Side-chain substitutions in a minibinder against a bacterial TRASH domain-containing protein

The target is a bacterial TRASH domain-containing protein, with the sequence: MNEIIEDPVCHMKVSSTSFAAEYAGGHYAFCSAQCKERFLANPRLYIGFPGHKAPAQEGKQVIKRRRLLLSDPFDAGQAEQVMNALREMMGILEVSIEGDKLTIKYDLIQVTAEQIADKLASIGANLGGGWIDRLKLSWINNLEEIEISSLEVDNKKCCH

The starting minibinder has the sequence: GEAEFRRLLAKFRPLVERLLSRYRERVRAERAAGASEFEARIKAGIAFATDVTEEVDDNEGNPELFAVLLRIFGYAMVFLKALEAAQ

Predicted structure:
């Protein structure tokens, strides 16, 4: 008899045992490892500080559009398989692949470029590995970390 | 080294100046909307870093352009992280 609770990241109704975690004396559950990872990295983005609603609770969206180079070009069938795998991730809004160019639109509240890169690697569709490609991804990842952390701080006027 | 950086900066000066002008305009807009100077610089800094990424994309990953932008604005990324941590 598992209680049904809401994933604080994507708002899906889930079993209280689904990808569960404890944080600050509270019990949380998630639809996926992706949402659990997002929550554990920046909990106050989703559950707020005392007396304040979190950005995610207020329905905040932070829409990103990225153009990334894949390590190898894909034919239409391979591209469709990769796009469908990405579309399964929470927060992915739009995906297109033309040859070796991935264009993706997503909500940073639910998913990061780092997670997209990890997903691509897990299905064999790696991002380009040239030094420029690595620098761009590193820049994007740092930018997203800063932006997410800034949203946490904006949620509370006085925090550590 | 430094001579190479100065040569690249001269090559991309109009673009660099345009990006910096947009940053300053964004700071002013955030201040006008009620943000503190601190908040305005963080928000404008995030937008600026996004602009840098888009300029690299629009120039099809030009390595000279990215090297110039990264060197000029790598300190901006570090400074932005420091400002955020100080909140």
């Amino acid at each position: 008899m598992n209680e049904i609770i809401e994933d604080p990241v994507c708002h899906m109704k889930v079993s209280s045992t689904s990808f569960a975690a404890e944080y600050a004396g509270g019990h949380y559950a998630f639809c996926s490892a992706q949402c659990k990872e997002r929550f554990l990295a920046n909990p106050r983005l989703y559950i707020g500080f005392p007396g304040h609603k979190a950005p995610a609770q207020e329905g905040k969206q932070v829409i990103k559009r990225r153009r990334l180079l894949l390590s190898d070009p894909f034919d239409a069938g391979q591209a469709e398989q990769v796009m469908n795998a990405l579309r399964e991730m929470m927060g992915i809004l739009e995906v297109s692949i033309e040859g070796d160019k991935l264009t993706i639109k997503y909500d940073l509240i639910q998913v990061t470029a780092e997670q997209i890169a990890d997903k691509l690697a897990s299905i064999g569709a790696n991002l380009g590995g040239g030094w420029i490609d690595r620098l761009k991804l590193s820049w994007i990842n740092n930018l997203e970390e800063i932006e997410i952390s800034s949203l946490e701080v904006d949620n509370k006027k006085c925090c550590h | 080294g430094e001579a190479e950086f100065r040569r690249l900066l001269a090559k991309f000066r109009p673009l660099v100046e345009r990006l910096l002008s947009r940053y300053r305009e964004r700071v002013r807009a955030e201040r006008a909307a009620g943000a503190s100077e601190f908040e305005a610089r963080i928000k404008a800094g995030i937008a600026f870093a996004t602009d840098v990424t888009e300029e690299v994309d629009d120039n099809e990953g030009n390595p000279e352009l990215f090297a110039v932008l990264l060197r000029i604005f790598g300190y901006a990324m570090v400074f932005l992280k420091a400002l955020e941590a100080a909140q």

All structures and outcomes are computed rather than measured, with effects on binding judged from predicted complexes.

The variant combining I42R, F66Y, F73M and E84M is predicted to grip the target more tightly than the starting design. On binder helix 2, Ile42 only grazes target Ser150, whereas Arg42 hydrogen-bonds to it and forms a salt bridge with target Asp154, despite lying near target Lys157. On helix 3, Tyr66 rests on target Ile132 instead of Leu135 and Lys136, Met73 packs against the target Trp139 that Phe73 hardly touches, and Met84 adds target Ser150 to its contacts with Ile146 and Ser149. Better charge pairing and packing may both contribute, but no substitution can be credited alone. All four enter the template, the best design so far.

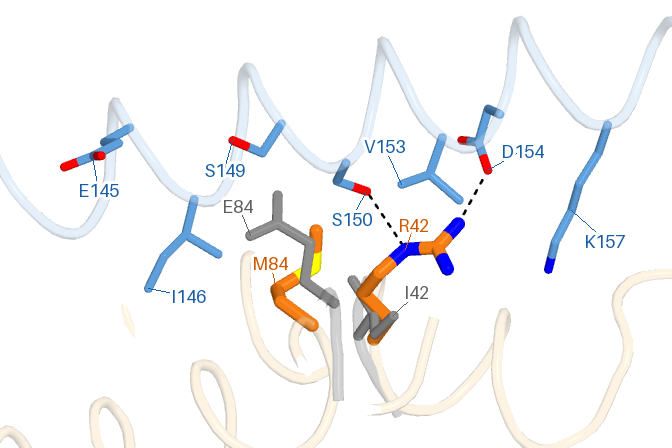
E84M and I42R, with old side chains in gray, new ones in orange and target residues, including Ile146, Ser150 and Asp154, in blue. Dashes in these pictures mark polar contacts in a single prediction; some don't hold up in repeat predictions, and the text doesn't count them.

E39K, on helix 2, is a predicted improvement on the template. Binder Glu39 pairs with target Lys157 but places a negative charge beside target Asp154. Lys39 gives up that pairing to pack against Asp154 and form a salt bridge with it. Turning repulsion into attraction probably explains the gain, and the substitution is carried forward.

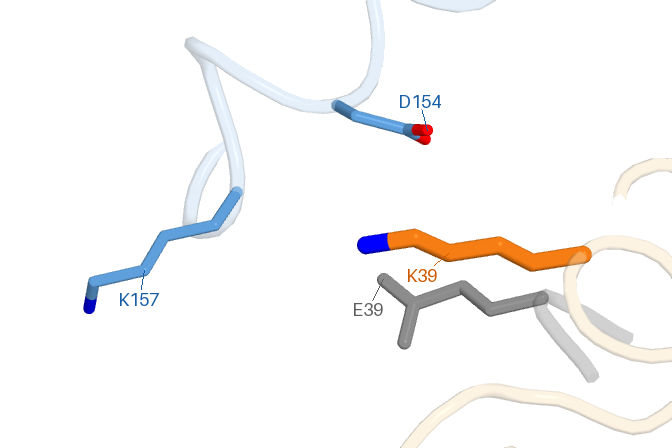
E39K with target Asp154 and Lys157.

The A49Y variant is expected to lose much of its affinity. Binder Ala49, on helix 2, sits against target Leu143, and with tyrosine no reliable complex is predicted. A space suited to a methyl group probably cannot hold an aromatic ring.

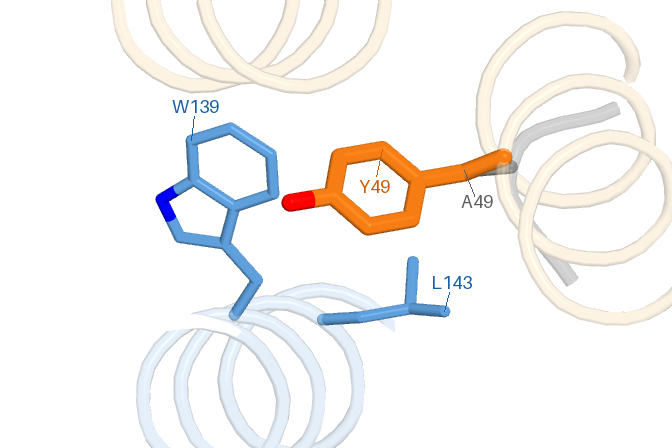
A49Y with target Trp139 and Leu143.

With M84I, the modelled grip is far looser. Both side chains reach target Ile146 from helix 3, but distant hydrogen bonds from binder Thr53 to target Arg66 and from binder Asp57 to the backbone of target Arg67 disappear. Branched isoleucine may seat the binder differently from flexible methionine.

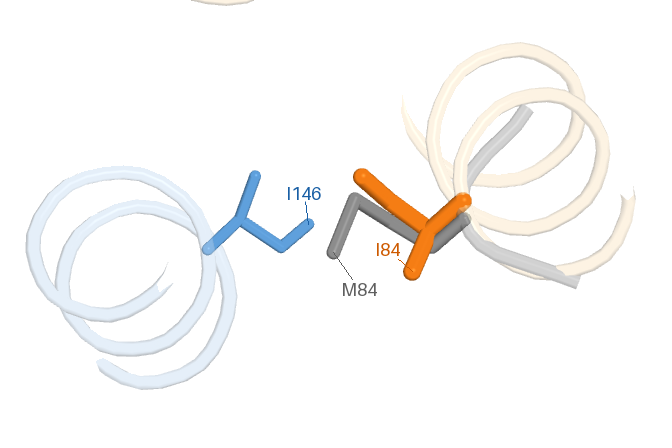
M84I with target Ile146.

Together, L15R, K39S, I46K and M84L bring a large predicted regression. The binder cannot be placed with confidence, so the new contacts are unknown. In the template, Leu15 on helix 1 has no stable target contact, while Lys39 pairs with target Asp154, and Ile46 and Met84 both cover target Ile146. Losing a salt bridge and putting charge against a hydrophobic residue could both hurt, but their effects cannot be separated.

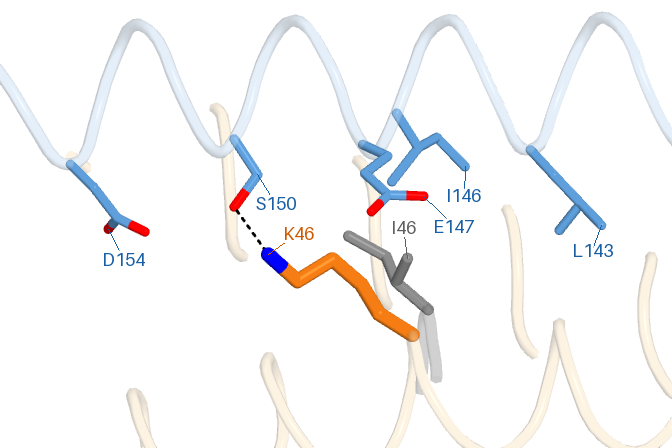
I46K with target Leu143, Ile146 and Glu147.

The M73H variant is predicted to lose considerable affinity. Histidine still lies against target Trp139, but binder Thr53 loses its hydrogen bond, and binder Lys39 and Arg42 lose packing contacts. A rigid, polar ring may follow the tryptophan surface less well than methionine does.

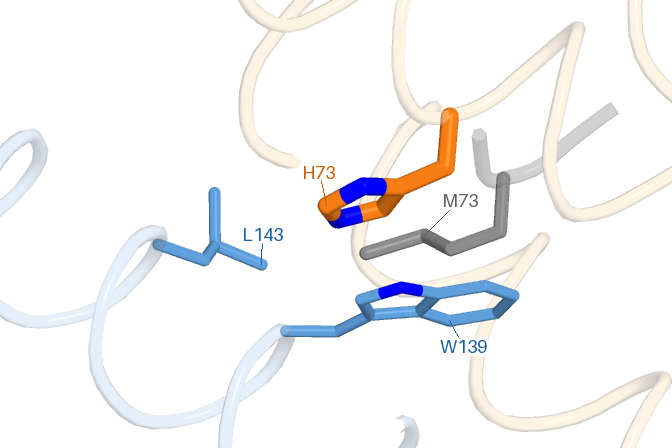
M73H with target Trp139 and Leu143.

The E60H variant's computed hold on the target is much weaker. Glu60, in the binder loop between helices 2 and 3, forms salt bridges with target Lys101 and Lys136, whereas His60 makes no lasting contact. These lysines appear to call for a negative charge, which histidine cannot supply.

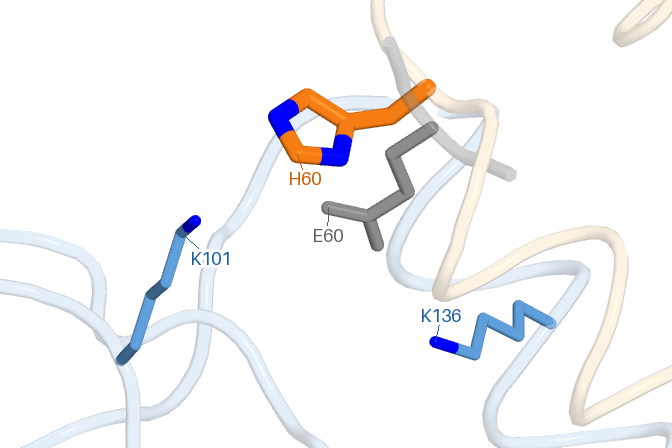
E60H with target Lys101 and Lys136.

The combination of K39Q, I46K, T53Q and L70S falls far below the template in predicted binding. No dependable pose emerges. The substitutions remove the charge facing target Asp154, put lysine against target Ile146, replace the threonine bonded to target Arg66, and make a position near target Ile132 and Trp139 polar. I46K is common to both unfavorable combinations, which makes it suspect, but it is never tested alone.

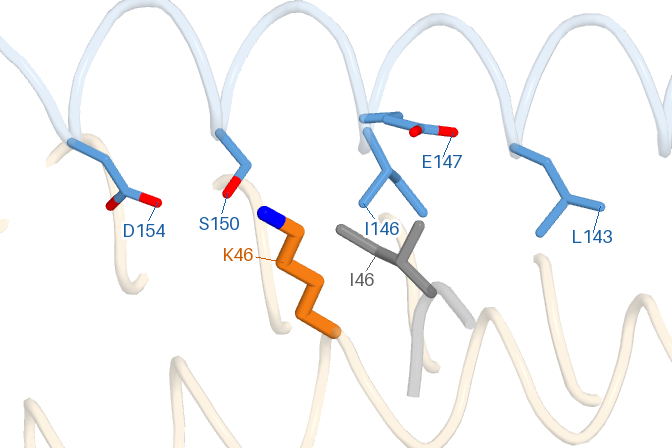
I46K with target Ile146, Glu147 and Ser150.

The Y66S variant is expected to keep roughly the template's affinity. Ser66 only brushes target Ile132, but binder Leu70 now packs there and may compensate for the missing ring. A large side chain seems unnecessary at this position, although without a gain the template retains Tyr66.

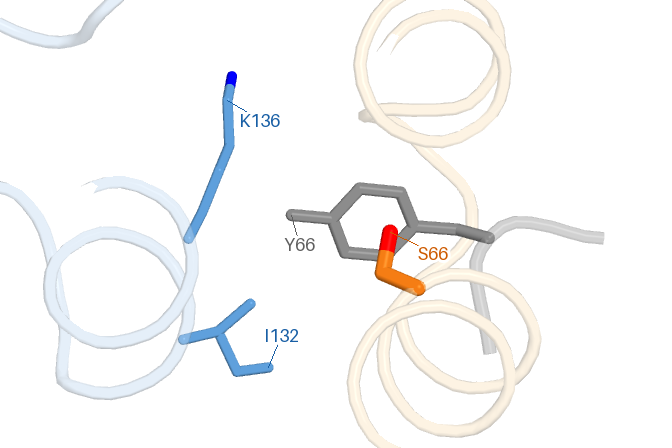
Y66S with target Ile132 and Lys136.

M73V greatly loosens the predicted grip. Valine maintains contact with target Trp139, yet binder Val56 and Glu60 both disengage from target Lys136, and binder Thr53 loses its hydrogen bond. The short, branched side chain may reach the tryptophan only at the expense of contacts elsewhere.

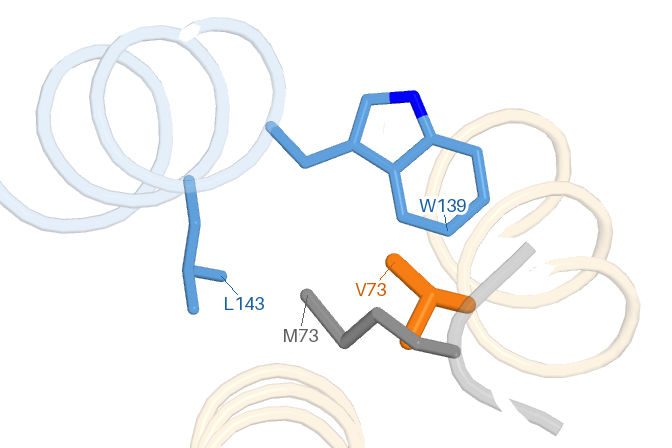
M73V with target Trp139 and Leu143.

M73I is a computed regression, though a smaller one than M73V. Isoleucine also meets target Trp139, while binder Glu60 loses target Lys136 and binder Met84 moves from target Ile146 to Ser150. Its extra carbon may make it a better substitute than valine, but the series suggests that a long, flexible, nonpolar chain fits best.

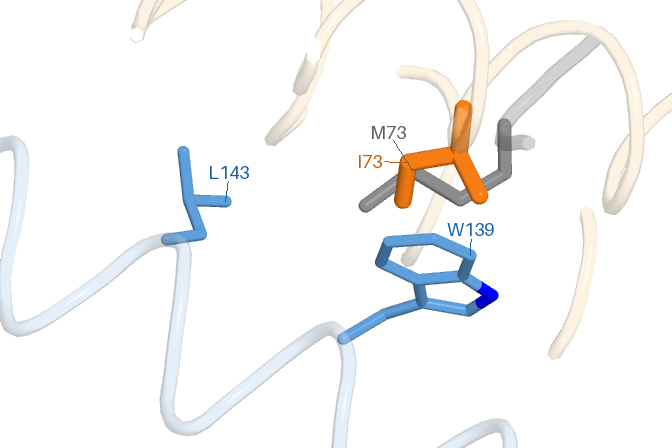
M73I with target Trp139 and Leu143.

The R42N variant is predicted to suffer a large loss of affinity. Asn42 preserves the hydrogen bond to target Ser150, but neither the packing against it nor the salt bridge to target Asp154. Binder Thr53 and Asp57 also lose their hydrogen bonds. Arginine's length and charge thus appear to matter beyond its ability to donate a hydrogen bond.

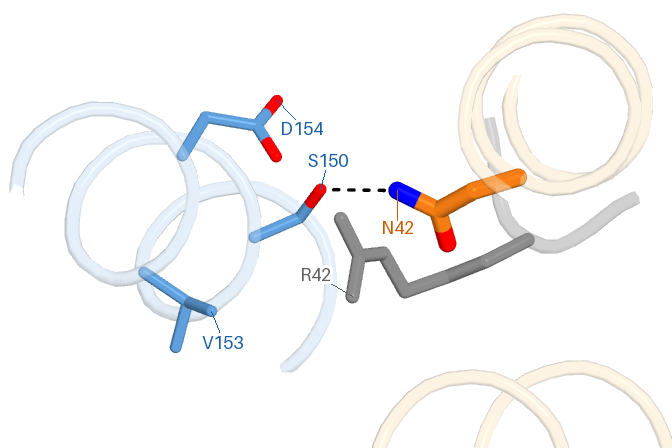
R42N with target Ser150, Val153 and Asp154.

With K81G, the modelled hold is far weaker. Binder Lys81 only skims target Asn142, and glycine has no consistent contact, so local interactions hardly explain so large an effect. Glycine may destabilize helix 3, and the distant bond from binder Asp57 to the target backbone is also lost.

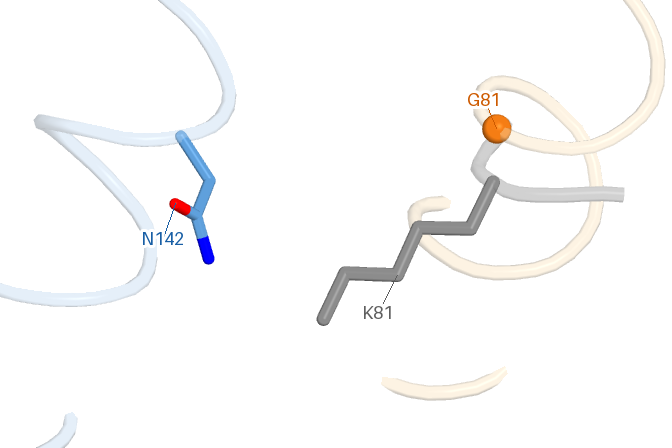
K81G with target Asn142.

M77D, on helix 3, is a predicted step back from the template. Binder Met77 spans target Trp139, Asn142 and Leu143. Aspartate still touches the tryptophan and hydrogen-bonds to the asparagine, but no longer reaches the leucine. The new bond probably fails to repay the cost of placing a charge on a largely hydrophobic surface.

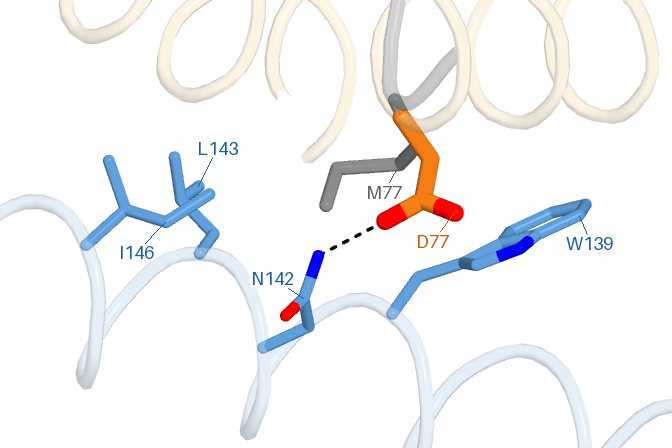
M77D with target Trp139, Asn142 and Leu143.

The D58E variant is expected to lose affinity. Neither acid contacts the target steadily from this position on helix 2. Binder Glu60 loses its salt bridge to target Lys136, and binder Arg42 its packing on target Ser150, but the contacts do not show why.

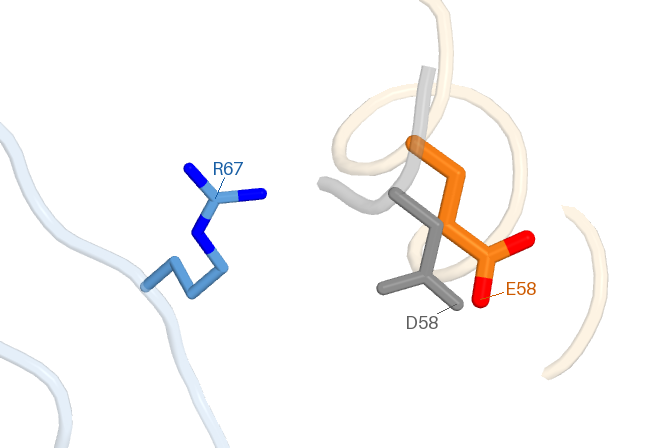
D58E with target Arg67.

The D57E variant's predicted grip is looser than the template's. From helix 2, binder Asp57 lies against target Arg67, hydrogen-bonds to its backbone and forms a salt bridge with target Lys136. Glutamate touches both residues but makes neither polar interaction. Since the charge is unchanged, the added methylene probably carries the carboxylate out of position.

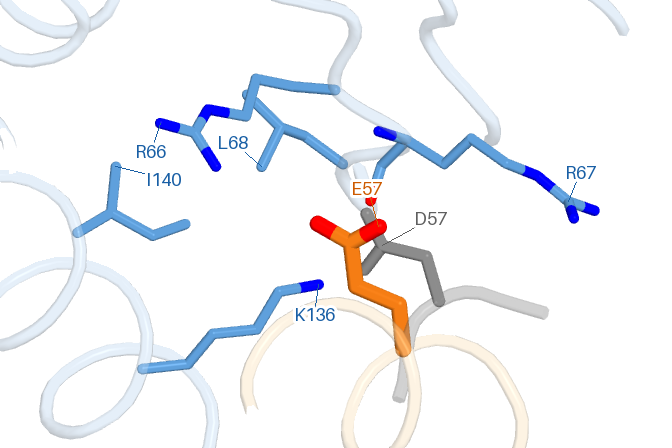
D57E with target Arg66, Arg67 and Lys136.

D57P is a large computed regression. Proline loses the aspartate's interactions and only grazes target Ile132. The binder shifts, bringing its Thr53 and Val56 onto target Trp139 and breaking hydrogen bonds to target Arg66 and Ser150. Proline's tendency to distort helices may compound the loss of the carboxylate.

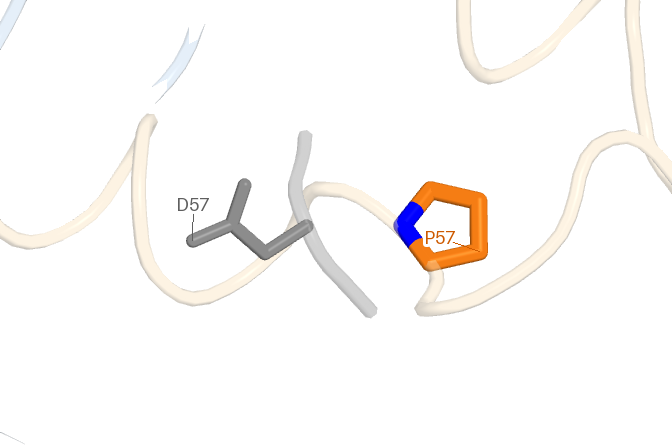
D57P, with the old binder laid onto the new pose.

The V56M variant is predicted to gain affinity. Both valine and methionine rest against target Lys136 from helix 2, and binder Leu70 now packs against target Ile132. The longer side chain may fit the lysine's aliphatic stem better, although its own contacts do not establish this. The substitution is retained.

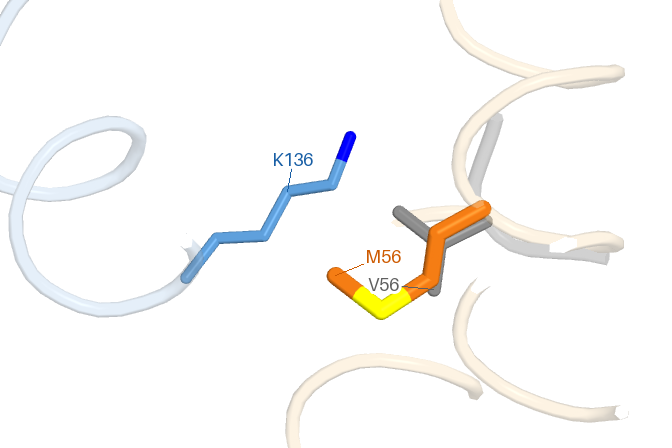
V56M with target Lys136.

The best design carries E39K, I42R, V56M, F66Y, F73M and E84M. Its interface is modelled with confidence, and its predicted binding is far better than that of the starting design. Its sequence is: GEAEFRRLLAKFRPLVERLLSRYRERVRAERAAGASEFKARRKAGIAFATDVTEEMDDNEGNPELYAVLLRIMGYAMVFLKALMAAQ

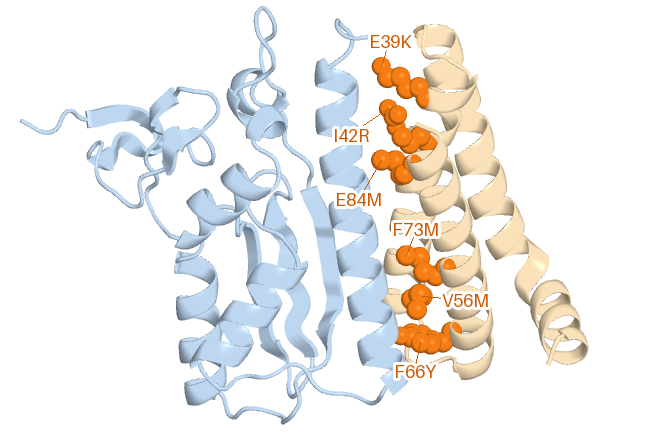
The whole final complex, with the target in pale blue, the binder in pale orange and side chains that differ from the start as orange spheres.

The predictions favor a binder that lays a nonpolar surface along target Ile132, Trp139, Leu143 and Ile146. Methionine suits binder positions 73, 77 and 84, alongside Ile46, Leu70 and a small Ala49, while position 66 tolerates serine. Complementary charges flank this surface. At one end, binder Lys39 and Arg42 face target Asp154. At the other, binder Asp57 and Glu60 meet the target's basic Arg67, Lys101 and Lys136, with binder Thr53 bonded to target Arg66 and binder Met56 against target Lys136.

On the binder, the predictions disfavor a bulky ring at 49, β-branched residues at 73 and 84, polar groups at 73 and 77, and loss of charge at 42 or 60. They also argue against lengthening the aspartates at 57 and 58, placing proline at 57 or glycine at 81 and, less certainly, introducing lysine at 46.